The target is a family 1 glycosyl transferase from Pseudomonadota, possibly a single domain of the full protein.

Target sequence: MNIAFIVTGLGMGGAENQVVGLADRFASLGHRVLVISMTGNSFVLPRSPAVRIQSLDMPKTVKGFVSAYRCARHYLREFKADVVHSHMVHANVFARLLRLTTDMPRLICTAHSINEGGNARMLAYRLTDWLADMTTSVSDIGMNIYIQQRAARPHKISTVHNGIDCQLFRFSASARERIRQSLDVPEGMQLILAVGRMTEAKDYGNLLQAMSNVLAQRRNCMLCIAGDGELRSVHESQARSLGIASRVRFLGLRRDIPDLMSAADLFVLSSAWEGLPLVVGEALACERLVVSTDAGGIREWLGDAGHIVPVMDANALANAMLHALSLDRHDREIQGRIGRERVLAHYSMEAVVERWLQMYQGRFSGSEESAHFASD

The binder is a 64-residue minibinder, starting from: DKVEKFFNFLKEDGIDPDYNEDALKMMFIIYEIGKDNGKSDEQIIEVLRKMGFSDEAIEAFFSL

Folding the sequences together gives this model.
């Protein structure tokens, strides 16, 4: 099968990691795979050399849009795409508009967030839904919001959870020792890890306040935050204002997240909102204890395998972190194995790949309406 | 002015009035795609109707 992805970009994020993971798996199964990126960011790349990547570098002008539109159409026609699978709101709308002039036997659009940034984006989905065969959400909560806001028709949307690369994300004692040494983590120090872009959604302000509360009761802790973003300097200033800057490290963008997971004693998600946070599943796959806010689809990931606290409640977050850090080695190892077993059973990349292939080959409820401009 | 009249037409046709600027952008995008591919105004209008725009809103757009 000739499978074409259209994505907003290949920056650091859960959606981007999912796309590259799917691309690698489809290529390993003998499918031809093309990834079209609308922007020039290439932080996350497929590992397989068989996956083709094309960047549009789309300007924010009408002429730039038309030029990028022509390029994407050319790539899809030359590739002879059997299915186009777009990811994130801008790529989803762009792929739908491409269908007006491009033969796409199948178009599937995946929404990765329950908060798309406002009603304007939901209007764009509503106006263009007729151009797609299927919309998917990464969570049941997201699917219901799209139906409620009329961004998708109920029979044209379903939930497909993200898959976790459980061969890449696994506990490694040697990686733990190497990373803790390279970070100069003191002997006996407990390491708390957070991973993600420094945006409003991740609410690292909540995490830093919680860390201040933890340090008031437990002195042998430090926090590492892997990622970058528009709020980095704000959060660095907050750590100084709270008097905890010596116990917080802002690592920037990292390519060794599985190894960082092994180095950590606790993984924390502090988010105010999420779709389905891939990084939580990755931490579980690495056999790490997880404390998370109740952000979006987090209950679907965790089940009974971690601790969930209210969003925007730094005291509750700190209390859950203190409890997790107080567990002895035996209990931590048991909880870690429970978390990994849950991910293996429900969210493996292999299970998700098979579900996508079934969807690519399935029948959609049939409008015989052409998505093309009328002839003549 | 002309832009305000256009937004009033969108409101009357059931498009959310808080997002009339985004609806105008979408109509403009469809027009540019159509013209870049040699489509007539009638062919472009048919797509705009399938999206849910009324004939009055479409006429107002082509008056800009």
């Amino acid at each position: 099968m000739n499978i074409a992805f259209i994505v907003t970009g290949l920056g650091m994020g859960g959606a981007e990691n999912q796309v590259v993971g799917l691309a690698d798996r489809f290529a390993s199964l003998g499918h031809r795979v093309l990834v079209i990126s609308m922007t020039g960011n290439s932080f996350v790349l497929p590992r397989s050399p068989a996956v083709r990547i094309q960047s549009l570098d789309m300007p924010k002008t009408v002429k730039g849009f038309v030029s990028a539109y022509r390029c994407a159409r050319h790539y899809l026609r030359e590739f002879k795409a059997d299915v186009v699978h777009s990811h994130m709101v801008h790529a989803n709308v762009f792929a739908r508009l491409l269908r007006l002039t491009t033969d796409m036997p199948r178009l599937i659009c995946t929404a990765h967030s329950i908060n798309e940034g406002g009603n304007a984006r939901m209007l764009a989905y509503r106006l263009t839904d007729w151009l797609a065969d299927m919309t998917t959400s990464v969570s049941d909560i997201g699917m219901n919001i799209y139906i409620q806001q009329r961004a998708a028709r109920p029979h044209k949307i379903s939930t497909v959870h993200n898959g976790i690369d459980c061969q890449l994300f696994r506990f490694s004692a040697s990686a733990r020792e190497r990373i803790r040494q390279s970070l100069d983590v003191p002997e006996g120090m407990q390491l708390i890890l957070a991973v993600g872009r420094m945006t409003e959604a991740k609410d690292y302000g909540n995490l830093l306040q919680a860390m201040s509360n933890v340090l008031a009761q437990r002195r042998n802790c430090m926090l590492c935050i892997a990622g970058d973003g528009e709020l980095r300097s704000v959060h660095e200033s907050q750590a100084r204002s709270l008097g905890i800057a010596s116990r917080v490290r802002f690592l920037g963008l990292r390519r060794d997240i599985p190894d960082l997971m092994s180095a950590a004693d606790l993984f924390v998600l502090s988010s105010a909102w999420e779709g389905l946070p891939l990084v939580v599943g990755e931490a579980l796959a690495c056999e790490r204890l997880v404390v998370s806010t109740d952000a979006g689809g987090i209950r679907e990931w965790l089940g009974d395998a971690g601790h969930i606290v209210p969003v925007m409640d730094a005291n509750a977050l700190a209390n859950a972190m203190l409890h997790a850090l107080s567990l002895d080695r035996h209990d931590r190892e048991i909880q870690g194995r429970i978390g990994r077993e849950r991910v293996l059973a429900h969210y493996s990349m292999e299970a998700v790949v098979e579900r996508w292939l079934q969807m690519y080959q399935g029948r959609f409820s049939g409008s015989e309406e052409s998505a093309h401009f009328a002839s003549d | 002015d002309k832009v305000e009249k256009f937004f009033n037409f969108l409101k009357e046709d059931g498009i959310d009035p808080d997002y009339n600027e985004d609806a105008l952008k979408m109509m403009f995008i469809i027009y540019e795609i159509g013209k870049d591919n040699g489509k007539s105004d009638e062919q472009i209008i048919e797509v705009l109707r399938k999206m849910g725009f009324s004939d009055e809103a479409i006429e107002a757009f082509f008056s800009l």

The site is mostly helical. It includes the target's hydrophobic Val62, Phe65, Tyr69, Leu97, Leu100, Leu127 and Trp130, its charged Arg70 and Arg73, and a loop running from Ser370 to Asp376. All structures here are computed, and every outcome is a prediction drawn from a modeled interface, not a measurement. Each mutant is built on and compared with the baseline, the best design so far.

K39L/F53L ranks far lower than the starting design. The binder's loop residues Lys39 and Phe53 rest against target Phe373 and Leu127 respectively, while neither leucine keeps a steady contact. Binder Ile30 picks up target Leu97, but binder Ile33 loses Leu97 and Phe373, and binder Gln43 loses its hydrogen bond to the backbone of target Ala374. Leucine may lack the necessary reach, though the two substitutions cannot be judged separately.

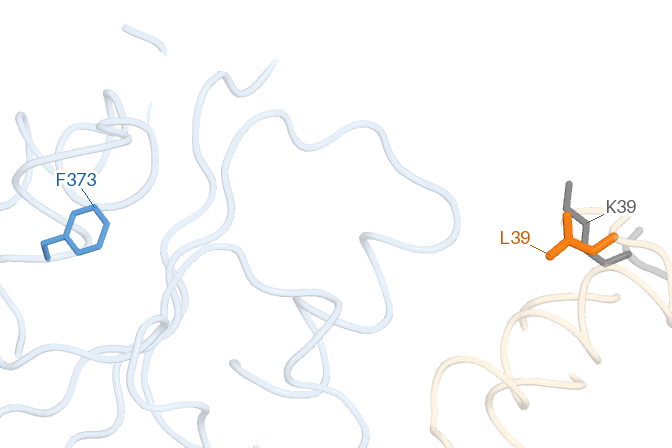
K39L beside target Phe373, with the old side chain in gray, the new one in orange and the target residue in blue. These views use one predicted model apiece and draw its polar contacts as dashes; some don't hold up in repeat predictions, and the text doesn't count them.

I29L comes out ahead in the prediction and becomes the baseline. On the binder's second helix, Ile29 touches target Phe65; leucine keeps that contact and also reaches Val62. Elsewhere, binder Asp22 slips off target Ala120. Moving the side-chain branch away from the backbone plausibly improves the fit, and leucine also tends to suit helices better.

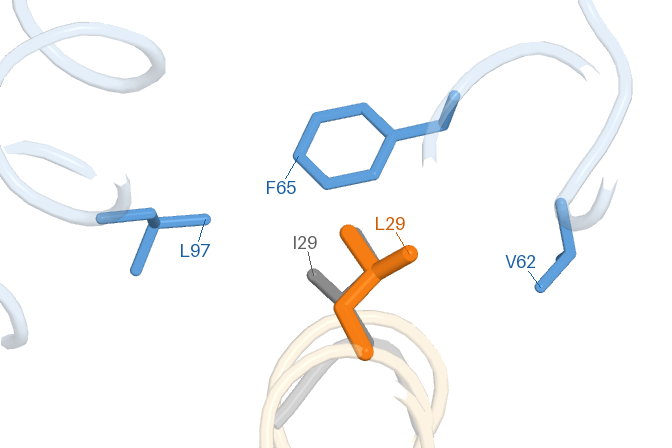
I29L with target Val62, Phe65 and Leu97.

With L29R/E32D, predicted affinity decreases sharply. In the baseline, both second-helix residues lie against target Val62, and Leu29 also meets Phe65. The mutant cannot be placed reliably on the target, so its contacts are unknown. A charged arginine probably suits this nonpolar patch poorly, and the shorter aspartate may add to the loss.

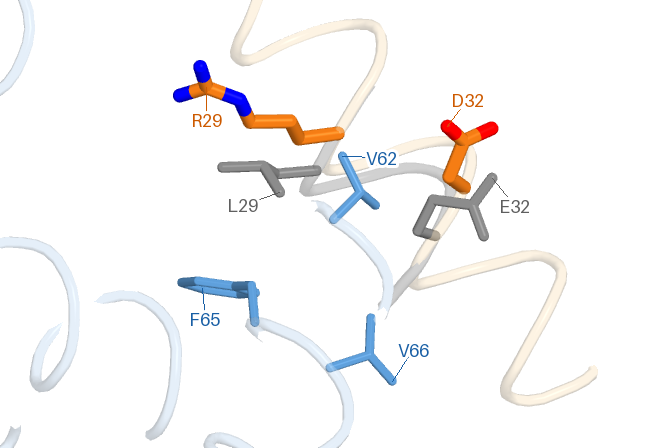
L29R/E32D laid onto the baseline pose, near target Val62, Phe65 and Val66.

I33K is predicted to be severely damaging. Binder Ile33, a helical turn beyond Leu29, nestles among target Phe65, Tyr69, Leu97 and Phe373. With lysine, no dependable binding arrangement emerges. The likely cause is the cost of burying a charge among aromatic and aliphatic side chains.

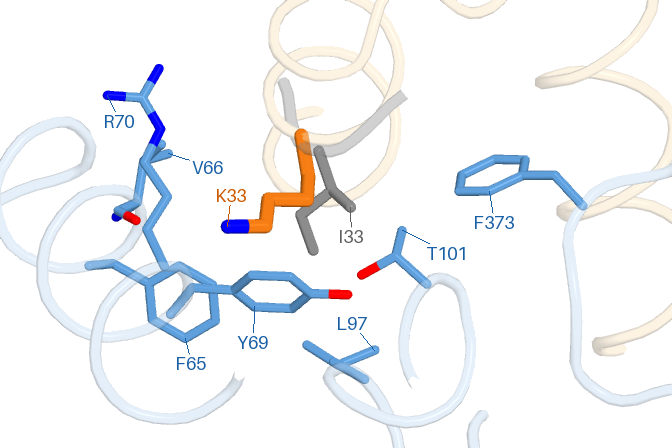
I33K laid onto the baseline pose, among target Phe65, Tyr69, Leu97 and Phe373.

M26S falls far behind in the prediction. The flexible methionine extends from the binder's second helix to target Leu97, Ala124, Leu127 and Thr128, whereas the serine mutant's placement is uncertain. A small polar side chain presumably leaves this largely hydrophobic space unfilled.

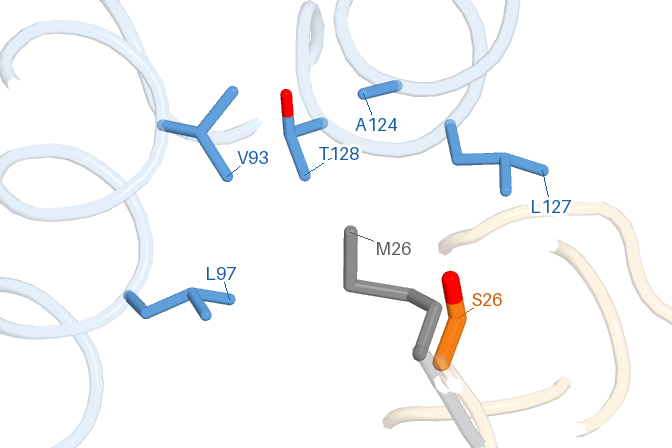
M26S laid onto the baseline pose, with target Leu97, Ala124, Leu127 and Thr128.

G14S/D36N ranks much lower. In the baseline, the binder's loop residue Gly14 only grazes target Arg126, while Asp36 on the second helix touches target Val66 and forms a salt bridge with Arg70. The mutant yields no trustworthy complex. Neutral asparagine cannot make that salt bridge and serine may restrict the loop, so either substitution could contribute.

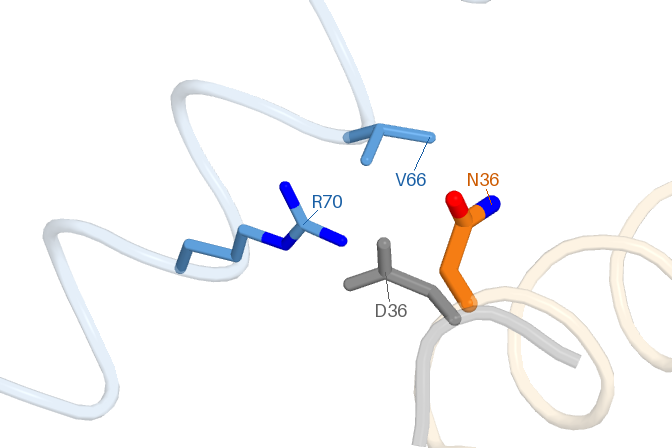
D36N beside target Val66 and Arg70.

For D1S/N37S, predicted affinity increases, and both substitutions join I29L in the baseline. Binder position 1 has no lasting target contact as either aspartate or serine. On the second helix, Ser37 preserves the hydrogen bond that Asn37 makes to target Arg73 but gives up contact with Thr101. These contacts do not explain the gain, and neither substitution can take the credit alone.

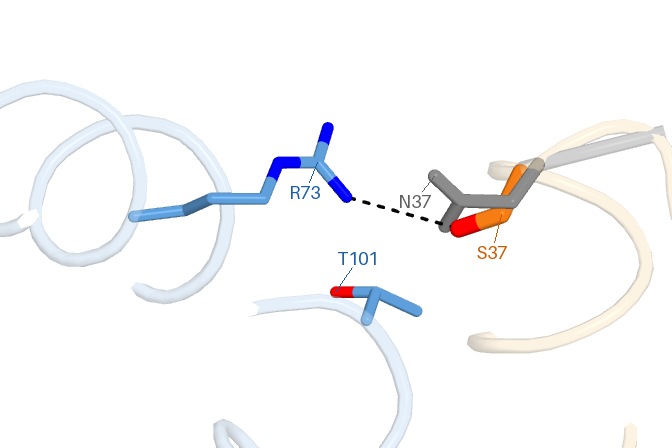
N37S with target Arg73 and Thr101.

Y19L/S37N is predicted to be tolerated, ranking about level with the baseline, and is not carried forward. The binder's loop residue Tyr19 lies against target Asn119 and Ala120; leucine keeps both and adds Leu123. The restored Asn37 bonds to target Arg73 and regains Thr101. Unless opposing effects cancel, serine and asparagine serve similarly at position 37.

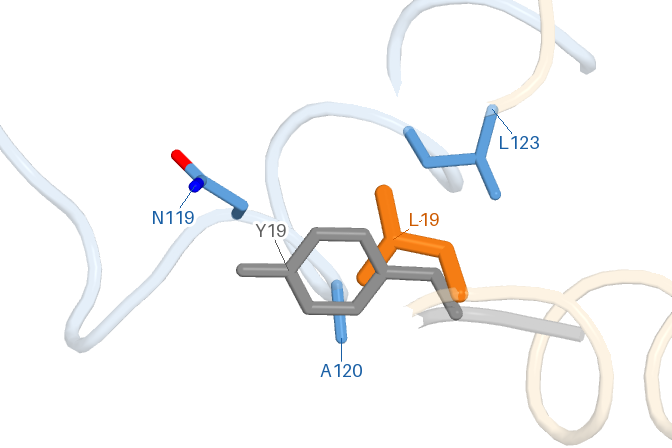
Y19L near target Asn119, Ala120 and Leu123.

V47F brings a large decrease in predicted affinity. Val47, on the binder's third helix, fits between target Leu100, Trp130 and Phe373, and with phenylalanine the binder has no well-defined position. The ring is hydrophobic too, but probably too bulky for the space.

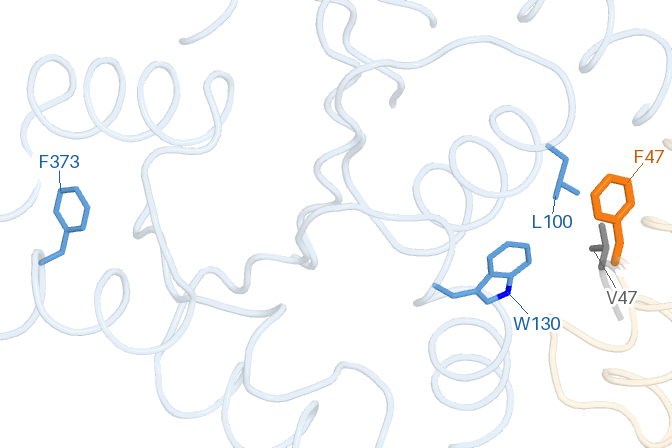
V47F among target Leu100, Trp130 and Phe373.

Q43Y/V47G comes out far behind in the prediction. On the baseline's third helix, Gln43 hydrogen-bonds to target Asp376 and the backbone of Ala374; tyrosine bonds to the backbone of Leu100 instead. Gly47 retains only a glancing contact with target Trp130. Binder Gly14 gains a backbone hydrogen bond to target Arg126, but binder Phe28 leaves target Val62, and binder Ile33 and Lys39 both leave target Phe373. The loss may reflect the cavity left by valine, a looser hold on the target loop, or both.

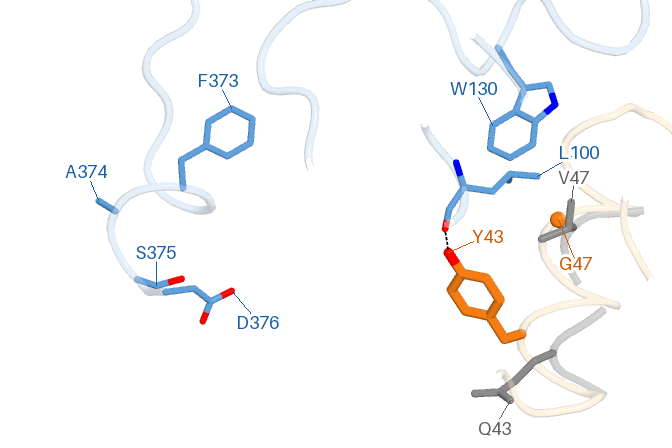
Q43Y/V47G with target Leu100, Trp130, Phe373, Ala374 and Asp376.

G14S alone ranks lower. The glycine's faint contact with target Arg126 disappears, and binder Tyr19 loses target Ala120. Glycine may permit a loop shape that serine disfavors. The drop is smaller than for G14S/D36N, which suggests that D36N carries its own cost, although the baselines differ.

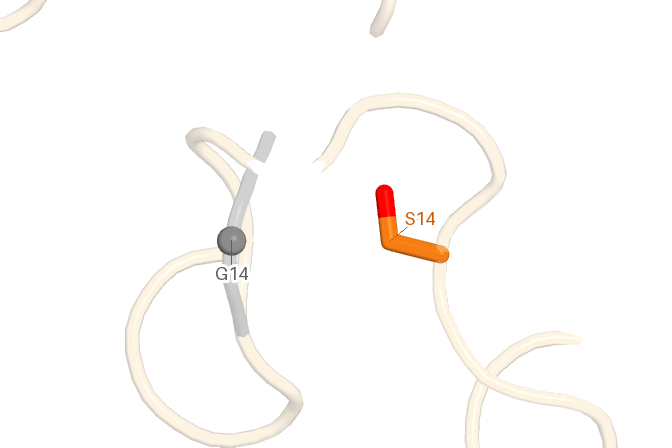
G14S with the old binder laid onto the new pose and no target residue close enough to draw.

Predicted affinity decreases steeply with I33A. Isoleucine spans target Phe65, Tyr69, Leu97 and Phe373, while the alanine mutant cannot be positioned with confidence. Alanine is uncharged and favors helices, so the result suggests that this position needs hydrophobic volume as well as neutrality.

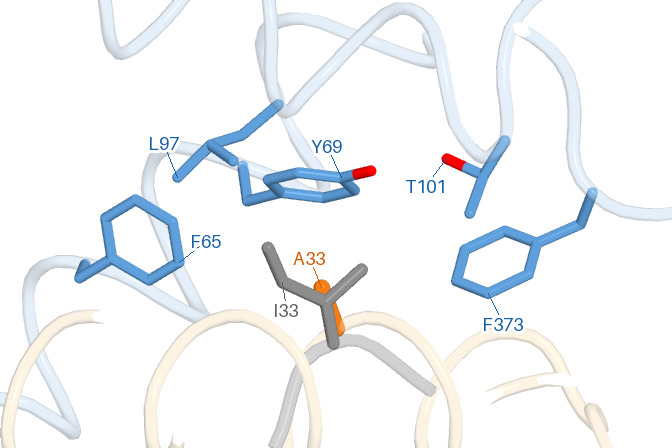
I33A facing target Phe65, Tyr69, Leu97 and Phe373.

K50M/M51F, on the binder's third helix, is predicted to be strongly damaging. Met50 keeps the lysine's contact with target Trp130 but loses its hydrogen bond to the Ser370 backbone. Met51 touches target Leu127 and Trp130, and Phe51 adds Leu97, Leu100, Thr128 and Leu131. Meanwhile, binder Gln43 loses its bond to target Ala374, and binder Val47 parts from Trp130. The ring may push its neighbors out of place, or the lysine's bond may matter; either way, broader contact at one position does not ensure a higher rank.

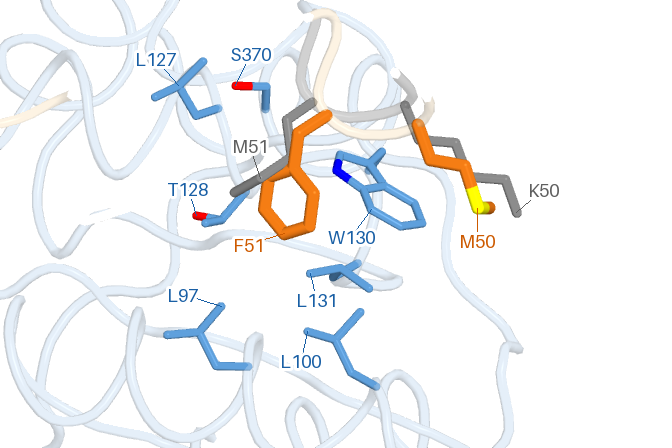
K50M/M51F with target Leu97, Leu100, Leu127, Trp130 and Ser370.

D18E/Y19L leaves predicted affinity essentially unchanged, and the baseline stays. Neither acidic residue at binder loop position 18 engages the target steadily. Leu19 again adds target Leu123 to the tyrosine's contacts with Asn119 and Ala120. Together with Y19L/S37N, this suggests that position 19 accepts either side chain and that the extra contact is worth little.

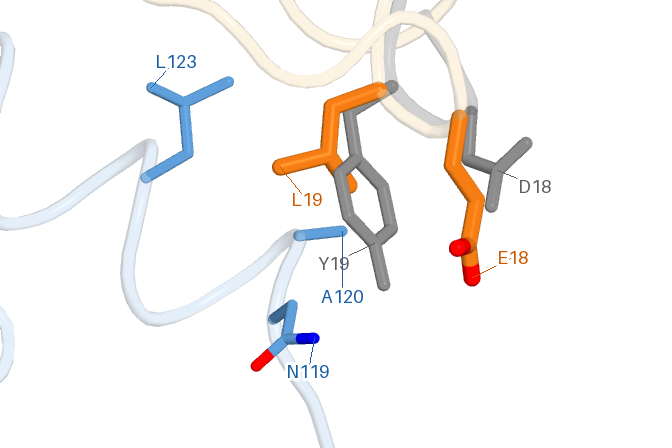
D18E/Y19L near target Asn119, Ala120 and Leu123.

I33M/K50M ranks far lower. In the baseline, Ile33 sits in the hydrophobic cluster around target Phe65, while Lys50 lies along target Trp130 and bonds to the Ser370 backbone. The mutant's modeled complex is too uncertain to show new contacts. Methionine may fit the cluster less well than branched isoleucine, but K50M also occurs in the low-ranking K50M/M51F, so the cause is unresolved.

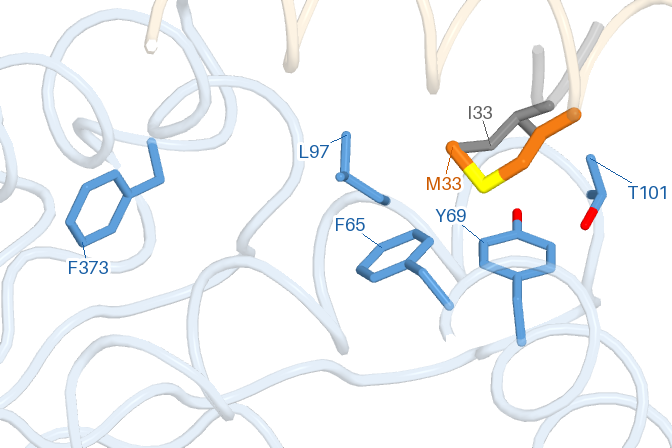
I33M among target Phe65, Tyr69, Leu97 and Phe373.

K39V comes out about even in the prediction and is not kept. Like lysine, valine in this binder loop touches target Phe373, although binder Gln43 loses its bond to the target's Ala374 backbone. The charge at position 39 therefore seems dispensable. This casts some suspicion on F53L in the earlier K39L/F53L, but leucine at 39 loses Phe373 there and may share the blame.

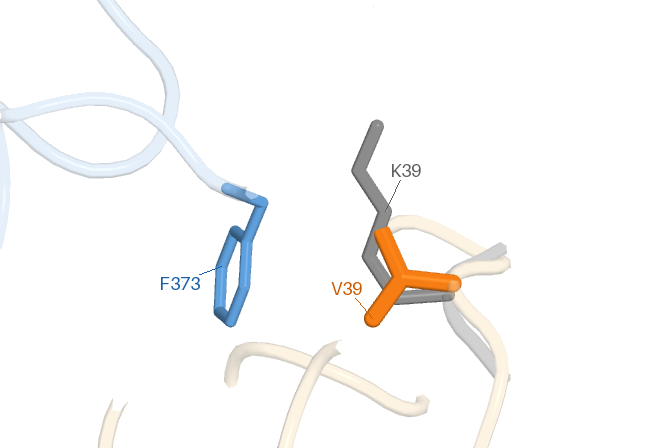
K39V beside target Phe373.

The best design overall is D1S/I29L/N37S. It ranks far higher than the starting design, and its interface is predicted with confidence. In this model, binder Leu29 touches target Phe65, binder Phe28 covers Val62 and binder Asp22 meets Ala120, so the contact changes first seen with I29L do not persist.

Final sequence: SKVEKFFNFLKEDGIDPDYNEDALKMMFLIYEIGKDSGKSDEQIIEVLRKMGFSDEAIEAFFSL

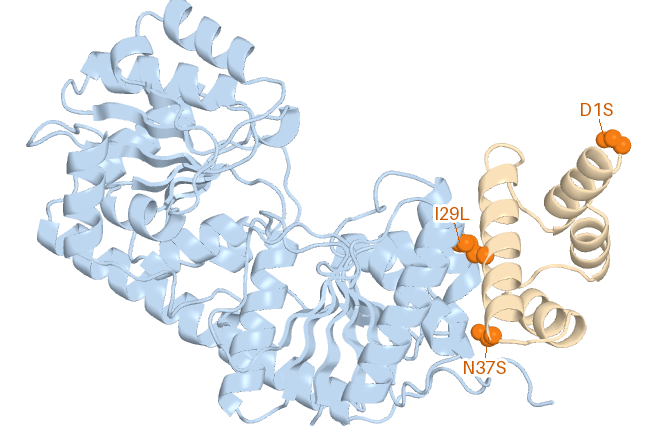
The whole final complex, with the target in pale blue, the binder in pale orange and the D1S/I29L/N37S side chains as orange spheres.

Against this target, the predictions favor a closely fitted hydrophobic face on the binder's second and third helices. They favor a long nonpolar Met26 against target Leu97 and Leu127, leucine over isoleucine at 29 beside target Phe65, a branched Ile33 within the aromatic cluster, and a compact Val47 between target Leu100, Trp130 and Phe373. Binder Met51 and Phe53 extend this face over target Leu127, though each is changed only alongside another residue.

Around that core, the favored designs pair an acidic Asp36 with target Arg70, serine or asparagine at 37 with target Arg73, and Gln43 and Lys50 with the target loop; the evidence for these also comes from paired substitutions. Glycine is preferred to serine at binder position 14, while positions 18, 19 and 39 appear to allow some variation. The predictions argue against putting charge into the core, shrinking its side chains, or crowding it with an aromatic ring where a smaller residue already fits.